# Designing a minibinder against a glutaredoxin domain-containing protein

The target was a glutaredoxin domain-containing protein from unclassified Candidatus Peregrinibacteria.

Target sequence: MSIDLYTTPTCGYCKQLKAVLQEKKIAYVAHDVTTSEKDFNVMQEATNGGTSVPVTVIDKGTPKQQVAVGFDDAMALLKLS

Starting 80-residue minibinder: PNSNYSDEELRRFIKRNFRFMRLAQERPREAAREYLREGFDVEEALRVLEQLKRKMPGFRDMFEAFERMVREVRERRRRQ

Co-folded model of the target and the binder:
Amino acid sequence: MSIDLYTTPTCGYCKQLKAVLQEKKIAYVAHDVTTSEKDFNVMQEATNGGTSVPVTVIDKGTPKQQVAVGFDDAMALLKLS
Amino acid sequence: PNSNYSDEELRRFIKRNFRFMRLAQERPREAAREYLREGFDVEEALRVLEQLKRKMPGFRDMFEAFERMVREVRERRRRQ
């Protein structure tokens, strides 16, 4: 299972989600969409043009890929709520 | 004068300006010089940014850095 987060530096819910994953020792990769147009575009494609962060992508690039938009949906998807 | 830009228009604006938004965060004086040389419509940019900040609060710092840079360009044009 891979976890990719699409975040910005000033997003409060992004910081909360990172803090939860770090505390739970769950491995993830964070992508700052403000410094990478490529990562911004990946986020856009995964959400069909969404503008909200955080975006959580599970098993990126596989047929089993799942996407959650926002903190609450990410917690639910990861079974951490 | 106020416009409700569509989500597509907002996304297109971000994509077209992404380099300048990033540069404004890192090297704002260089961003202003380059933006000024390009001759972009600064008043339109400020109108779009007003709506972007409301719809995309998670991107606030990026938009504010760009906005500060665009306002500097507007001031430079006025001073001639």

All structures were computer models, and every effect on binding was predicted from them rather than measured.

## The faces of helices 1 and 4

The first candidate combined R11I, F18L, K55E and F59N. In the starting binder, R11 rested against target Q44 and K55 grazed T51. F18 lay across target T34, S36, E37 and F40, while F59 met T8, V33, F40 and V53. The result was a large predicted loss, with no reliable placement on the target. Removing both aromatic rings probably cost important nonpolar contact, though the changes could not be separated.

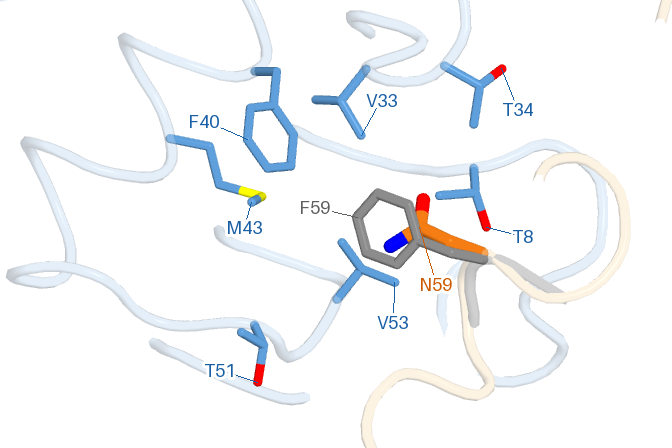
F59N overlaid on the earlier pose near target V33, F40 and V53, with the old side chain gray, the new one orange and target residues blue. Only one of the repeated predictions is pictured each time, with dashes for its possible hydrogen bonds; the text goes by what most predictions agree on, which may be fewer bonds.

Next came R11T, F18N, R60E and M62L. Besides R11 and F18, these replaced R60, which brushed target T10, and M62, which leaned on T34. Predicted binding suffered a large loss, and the pose became uncertain. A small, polar asparagine would be a poor substitute for the F18 ring, making it a plausible contributor.

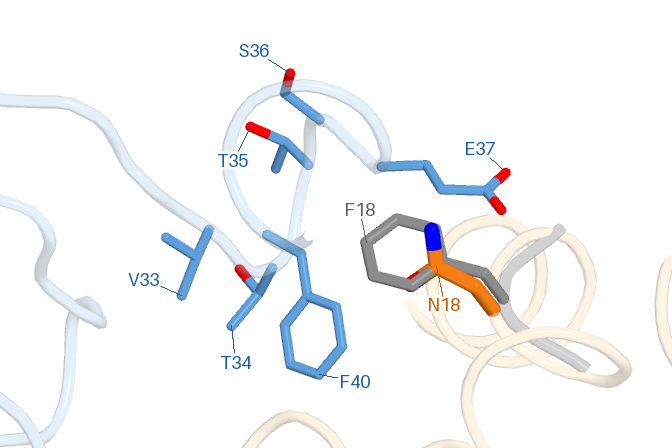
F18N overlaid on the earlier pose beside target T34, S36, E37 and F40.

## The rim of the interface

K15H changed a helix 1 lysine that lightly touched target E37, F40 and N41. It brought a predicted loss, even though the histidine formed a hydrogen bond to E37. A mostly neutral histidine may have given up the lysine's attraction to that acidic residue.

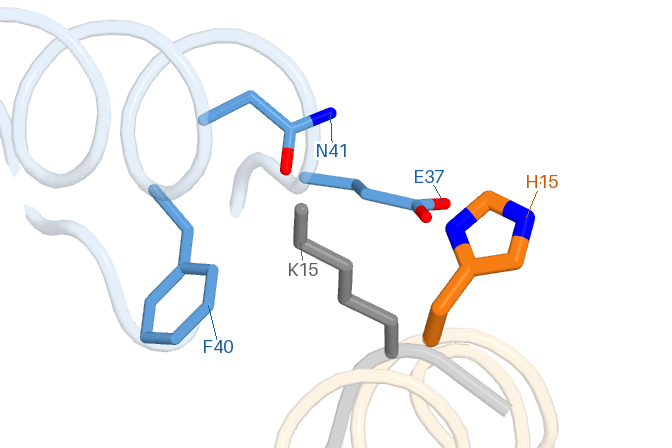
K15H with target E37, F40 and N41.

A65K replaced a helix 4 alanine that had no steady contact with the target. This candidate gave a large predicted gain and became the running best. The lysine made no steady contact either, and binder R11 loosened its contact with target Q44, so the contacts did not explain the gain. An indirect effect on the helix or on overall charge was possible.

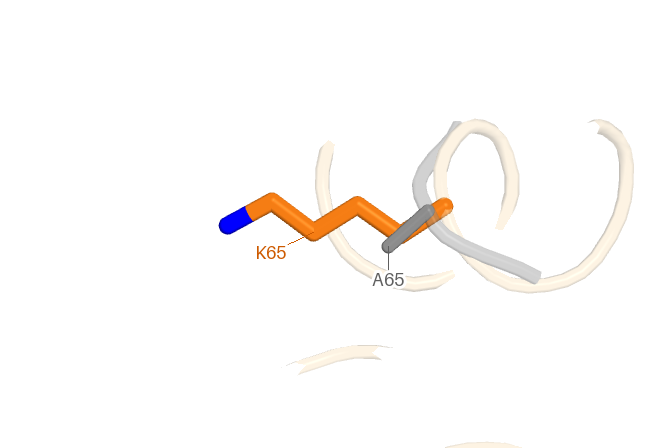
A65K, with no target residue close enough to be drawn.

With K65 carried forward, R11W replaced an arginine that now only skimmed target Q44 and G49. A predicted loss followed. The tryptophan spread over target F40, Q44, G49, G50 and T51, and binder K15 gained a hydrogen bond to Q44. These additions left the loss unexplained, but showed that more contact need not make a better design.

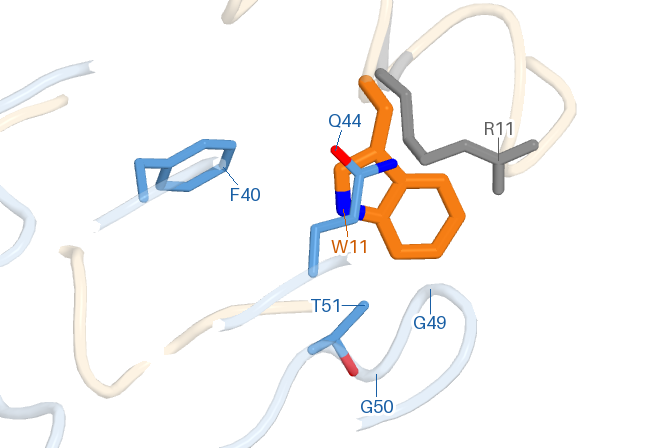
R11W among target F40, Q44, G49, G50 and T51.

## Helix 4 and the surface around target V33 and F40

F59A removed the binder ring that nestled against target T8, V33, F40, M43 and V53. This single change caused a large predicted loss and left no dependable pose. Alanine's methyl group probably could not cover this largely hydrophobic patch, which marked F59 as a likely anchor.

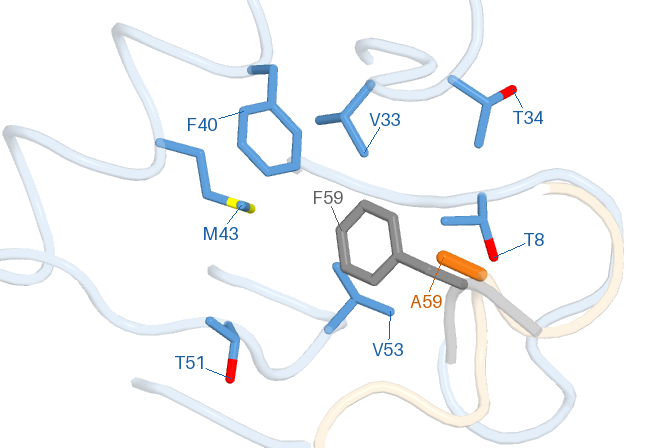
F59A facing target T8, V33, F40, M43 and V53.

The next candidate joined R11E, R22D, G58K and F59M. Along with R11 and F59, it altered R22, which lay against target T35 and hydrogen-bonded to its backbone, and G58, whose own backbone bonded to target T8. The predicted loss was large, and the binder could not be placed with confidence. Aspartate lacks arginine's reach and hydrogen-bond donors, lysine might crowd the close approach at 58, and methionine lacks a flat ring. Any of these could have contributed.

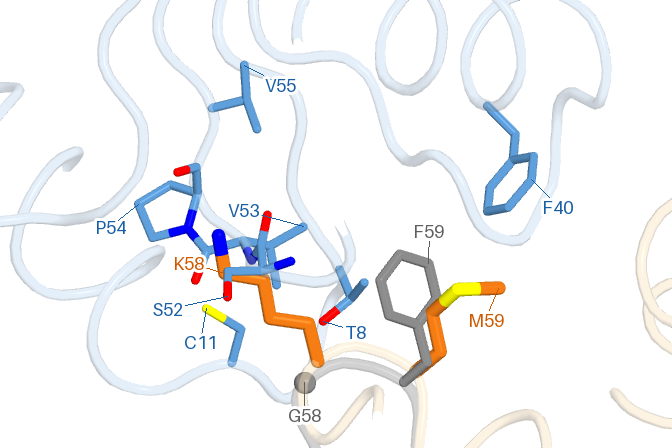
F59M and G58K overlaid on the earlier pose near target T8, C11, F40 and V53.

M62T shortened the helix 4 side chain resting on target T34. Predicted binding was essentially unchanged, and the running best kept its methionine. Threonine still met T34, while binder F18 added contact with target T35 and F59 with T34. The long side chain seemed dispensable, perhaps because the neighboring rings could share that surface.

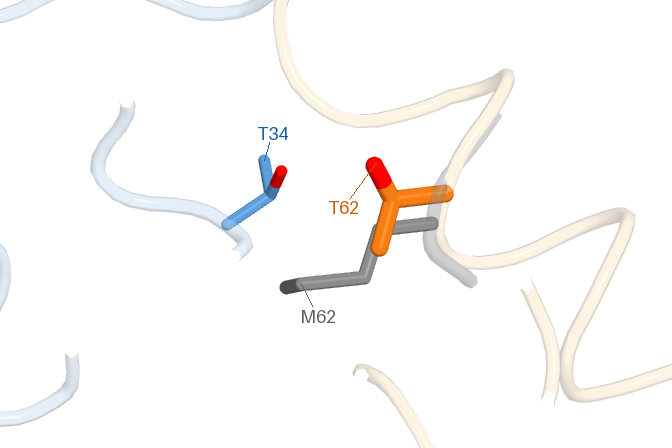
M62T beside target T34.

## Helix 1 along target T34 to F40

R11Y, K15P, F18I and Q25N all fell in helix 1. R11 and K15 made glancing contacts, F18 covered the target's T34 to F40 stretch, and Q25 hydrogen-bonded to T34, including its backbone. Together they produced a large predicted loss with no trustworthy pose. Proline tends to disrupt helices, isoleucine is smaller than phenylalanine, and asparagine reaches less far than glutamine, so several causes were plausible.

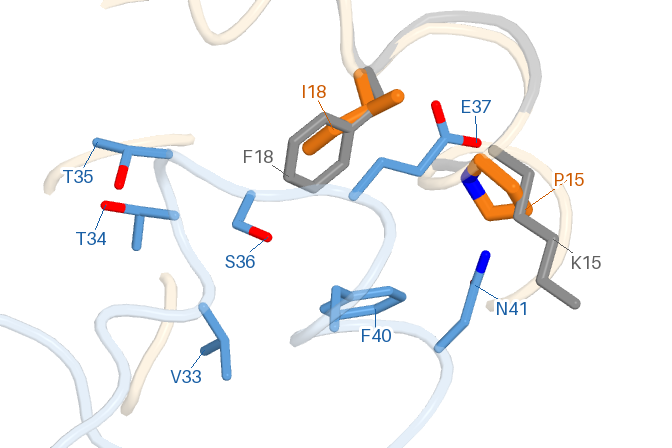
F18I and K15P overlaid on the earlier pose near target T34, E37, F40 and N41.

F18L, on its own, exchanged the ring lying across target T34, S36, E37 and F40 for a branched side chain. Again the predicted loss was large, and the model settled on no clear arrangement. Because leucine is also hydrophobic, the position apparently needed phenylalanine's size or flat shape as well.

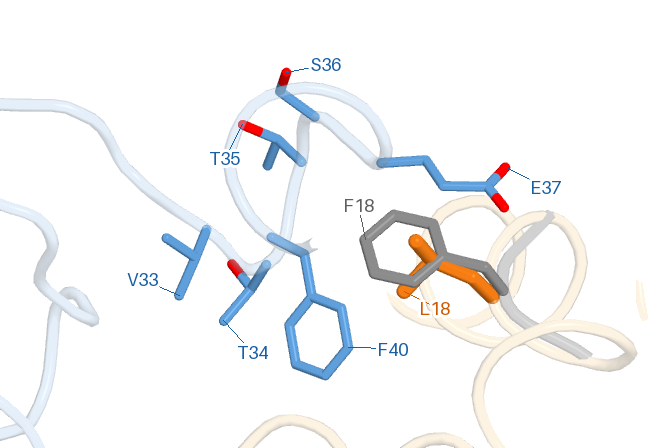
F18L overlaid on the earlier pose along target V33 to E37 and F40.

## The binder's loop and surrounding contacts

Another candidate carried Q25R, M56S, G58L and M62S. Binder Q25 and M62 had both engaged target T34, the loop residue M56 had rested on T51, and G58 had bonded through its backbone to T8. The combination led to a large predicted loss and an unresolved pose. Leucine may have been too bulky at 58, while the changes at 25 and 56 may have sacrificed hydrogen bonding and nonpolar contact.

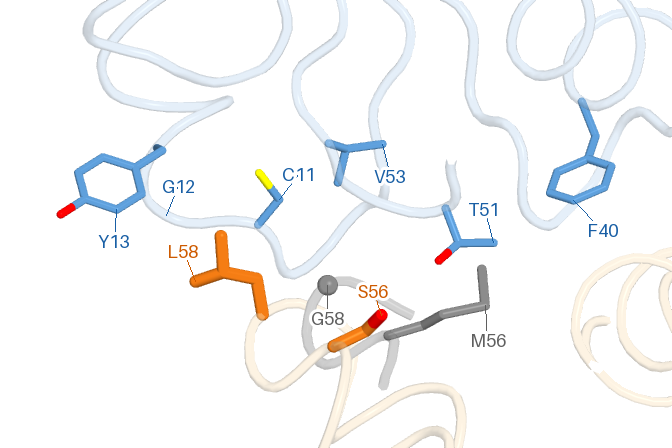
G58L and M56S near target C11, Y13, F40, T51 and V53.

R11A, G58A, F59W and M62S altered the binder's light contact with target Q44, its backbone bond to T8, its ring against V33 and F40, and its contact with T34. This was a predicted loss, although a pose survived. A58 bonded through its backbone to target T8 and T10 and touched C11, while S62 stayed against T34. W59 reached T8, V33, T34 and F40 but no longer lay against M43 or V53. Binder Q25 also lost its bond to the T34 backbone, and D61 its contact with T10. The larger ring may have seated differently and shifted its neighbors.

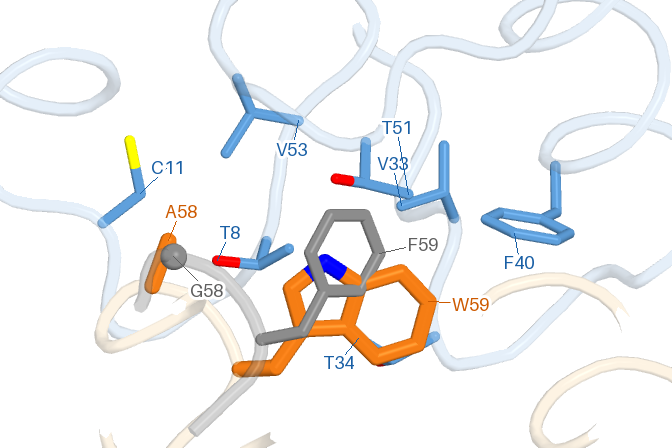
F59W and G58A with target T8, C11, V33, T34, F40 and V53.

R11K kept the positive charge on the binder residue that skimmed target Q44 and G49. Even so conservative a change registered a predicted loss. Lysine only grazed Q44. Since tryptophan had also fared worse, arginine's particular combination of reach and polarity may have mattered, though such faint contacts were weak evidence.

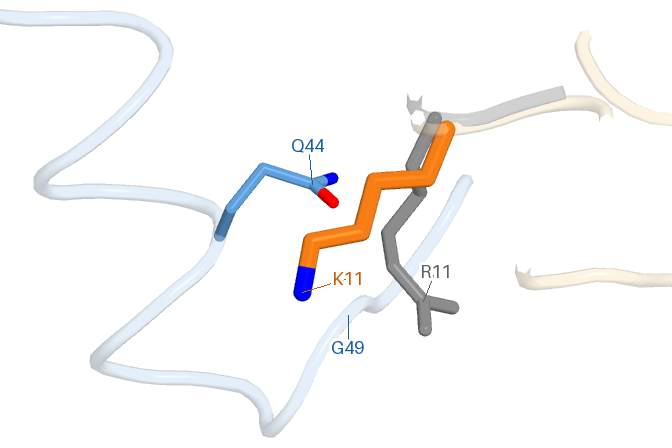
R11K near target Q44 and G49.

K15H, R16K, K55L and M62S came next. Binder K15 had brushed target E37 and N41, R16 had no steady partner, K55 in helix 3 had lain against T51, and M62 against T34. The candidate delivered a predicted gain and became the running best, with all four changes carried forward. H15 hydrogen-bonded to target E37, K16 remained without a partner, L55 lightly touched T51, and S62 met T34. As with M62T, binder F18 added contact with T35 and F59 with T34, suggesting that a smaller residue at 62 made room. No single change could take the credit, however: M62T had been neutral, and K15H alone had been a predicted loss in the starting design.

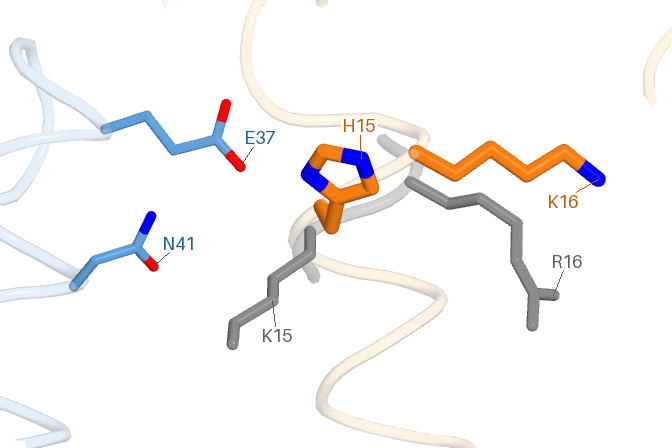
K15H and R16K with target E37 and N41.

## The binder residues around target F40

I14V, F18R, G58A and F59Q changed binder I14, which pressed against target F40, both phenylalanines that shared that partner, and the glycine bonded to T8. A large predicted loss resulted, without a credible pose. Polar side chains at 18 and 59 probably suited the exposed nonpolar surface poorly.

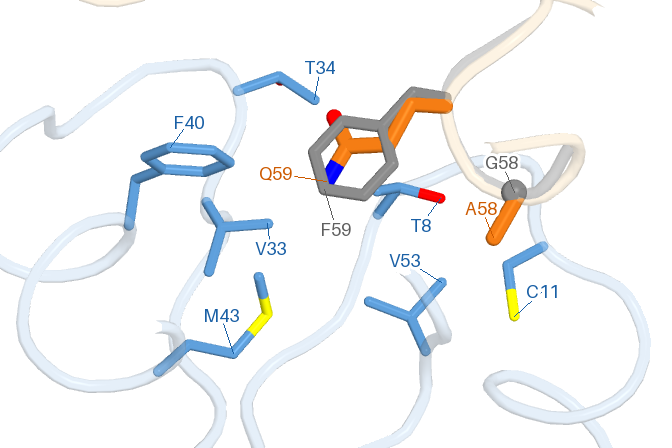
F59Q and G58A overlaid on the earlier pose near target T8, V33, F40, M43 and V53.

I14K, F18Y, L55F and F59K replaced the same three partners of target F40, plus the leucine grazing T51. Here too the predicted loss was large and the placement doubtful. Lysines at 14 and 59 would have brought charge against a hydrophobic patch, so the candidate said little about tyrosine at 18 by itself.

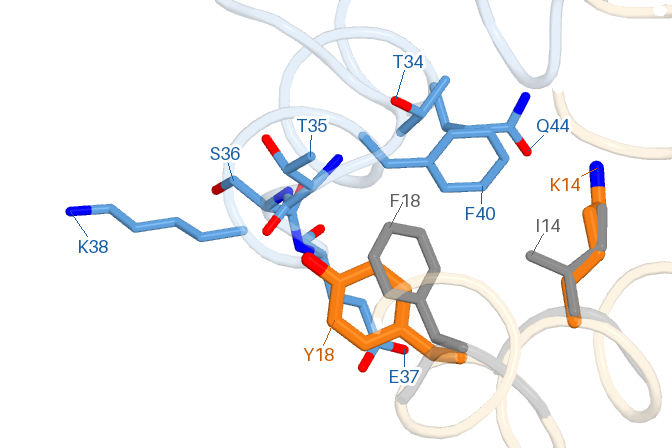
F18Y and I14K overlaid on the earlier pose near target T34, E37, F40 and Q44.

F18M put a flexible, nonpolar chain in place of the binder ring spanning target T34, T35, S36, E37 and F40. It incurred a large predicted loss, and no pose could be assigned reliably. As with leucine, hydrophobicity alone seemed unable to replace a broad, rigid ring.

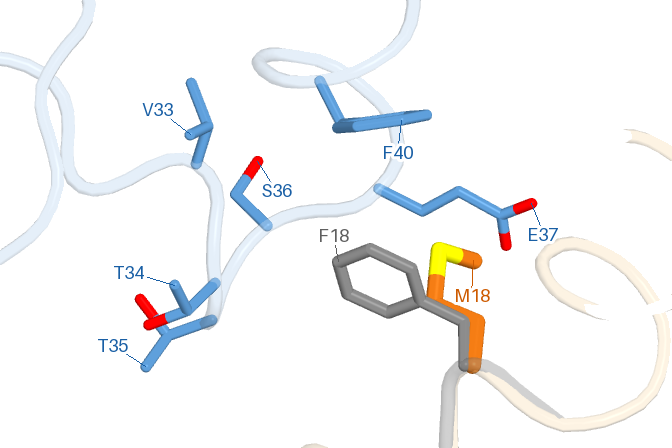
F18M overlaid on the earlier pose along target V33 to E37 and F40.

## What the target wants from a binder

The best design carried K15H, R16K, K55L, M62S and A65K. It showed a large predicted gain over the start, with a confidently modelled interface.

Final sequence: PNSNYSDEELRRFIHKNFRFMRLAQERPREAAREYLREGFDVEEALRVLEQLKRLMPGFRDSFEKFERMVREVRERRRRQ

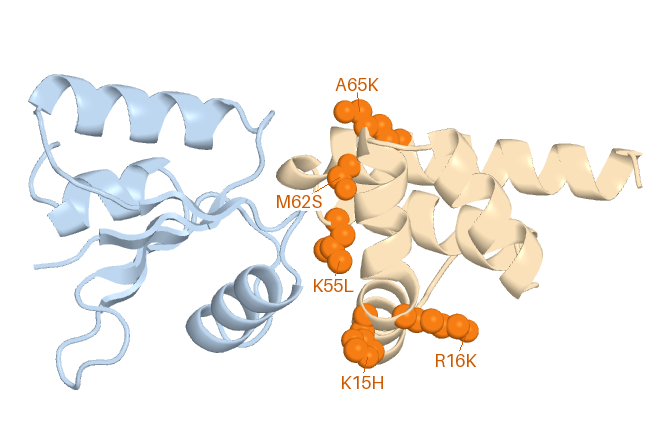
The final complex, with the target pale blue, the binder pale orange and side chains that differ from the start shown as orange spheres.

The predictions favor two binder phenylalanines around target F40: F18 along T34 to E37, and F59 against T8, V33, T34, M43 and V53. Single changes at either position were enough to undo the modelled pose.

The supporting positions are less certain, because most were changed only in groups or not at all. The favored design keeps nonpolar I14 and M56 against target F40, with M56 also on T51. Binder Q25 hydrogen-bonds to the target's T34 backbone, R22 rests on T35, D61 on T10, and the tiny G58 bonds through its backbone to T8. Position 62 accepts a small polar residue, and arginine is preferred over lysine or tryptophan at 11. Lysine at 65 is strongly favored despite having no steady contact, whereas histidine at 15 is supported only alongside its companion changes.

The predictions argue against shrinking either phenylalanine and, more tentatively, against polar or charged residues at 14, 18 and 59, bulk at 58, or proline within helix 1. They also caution against judging a change by added contacts or a new hydrogen bond alone.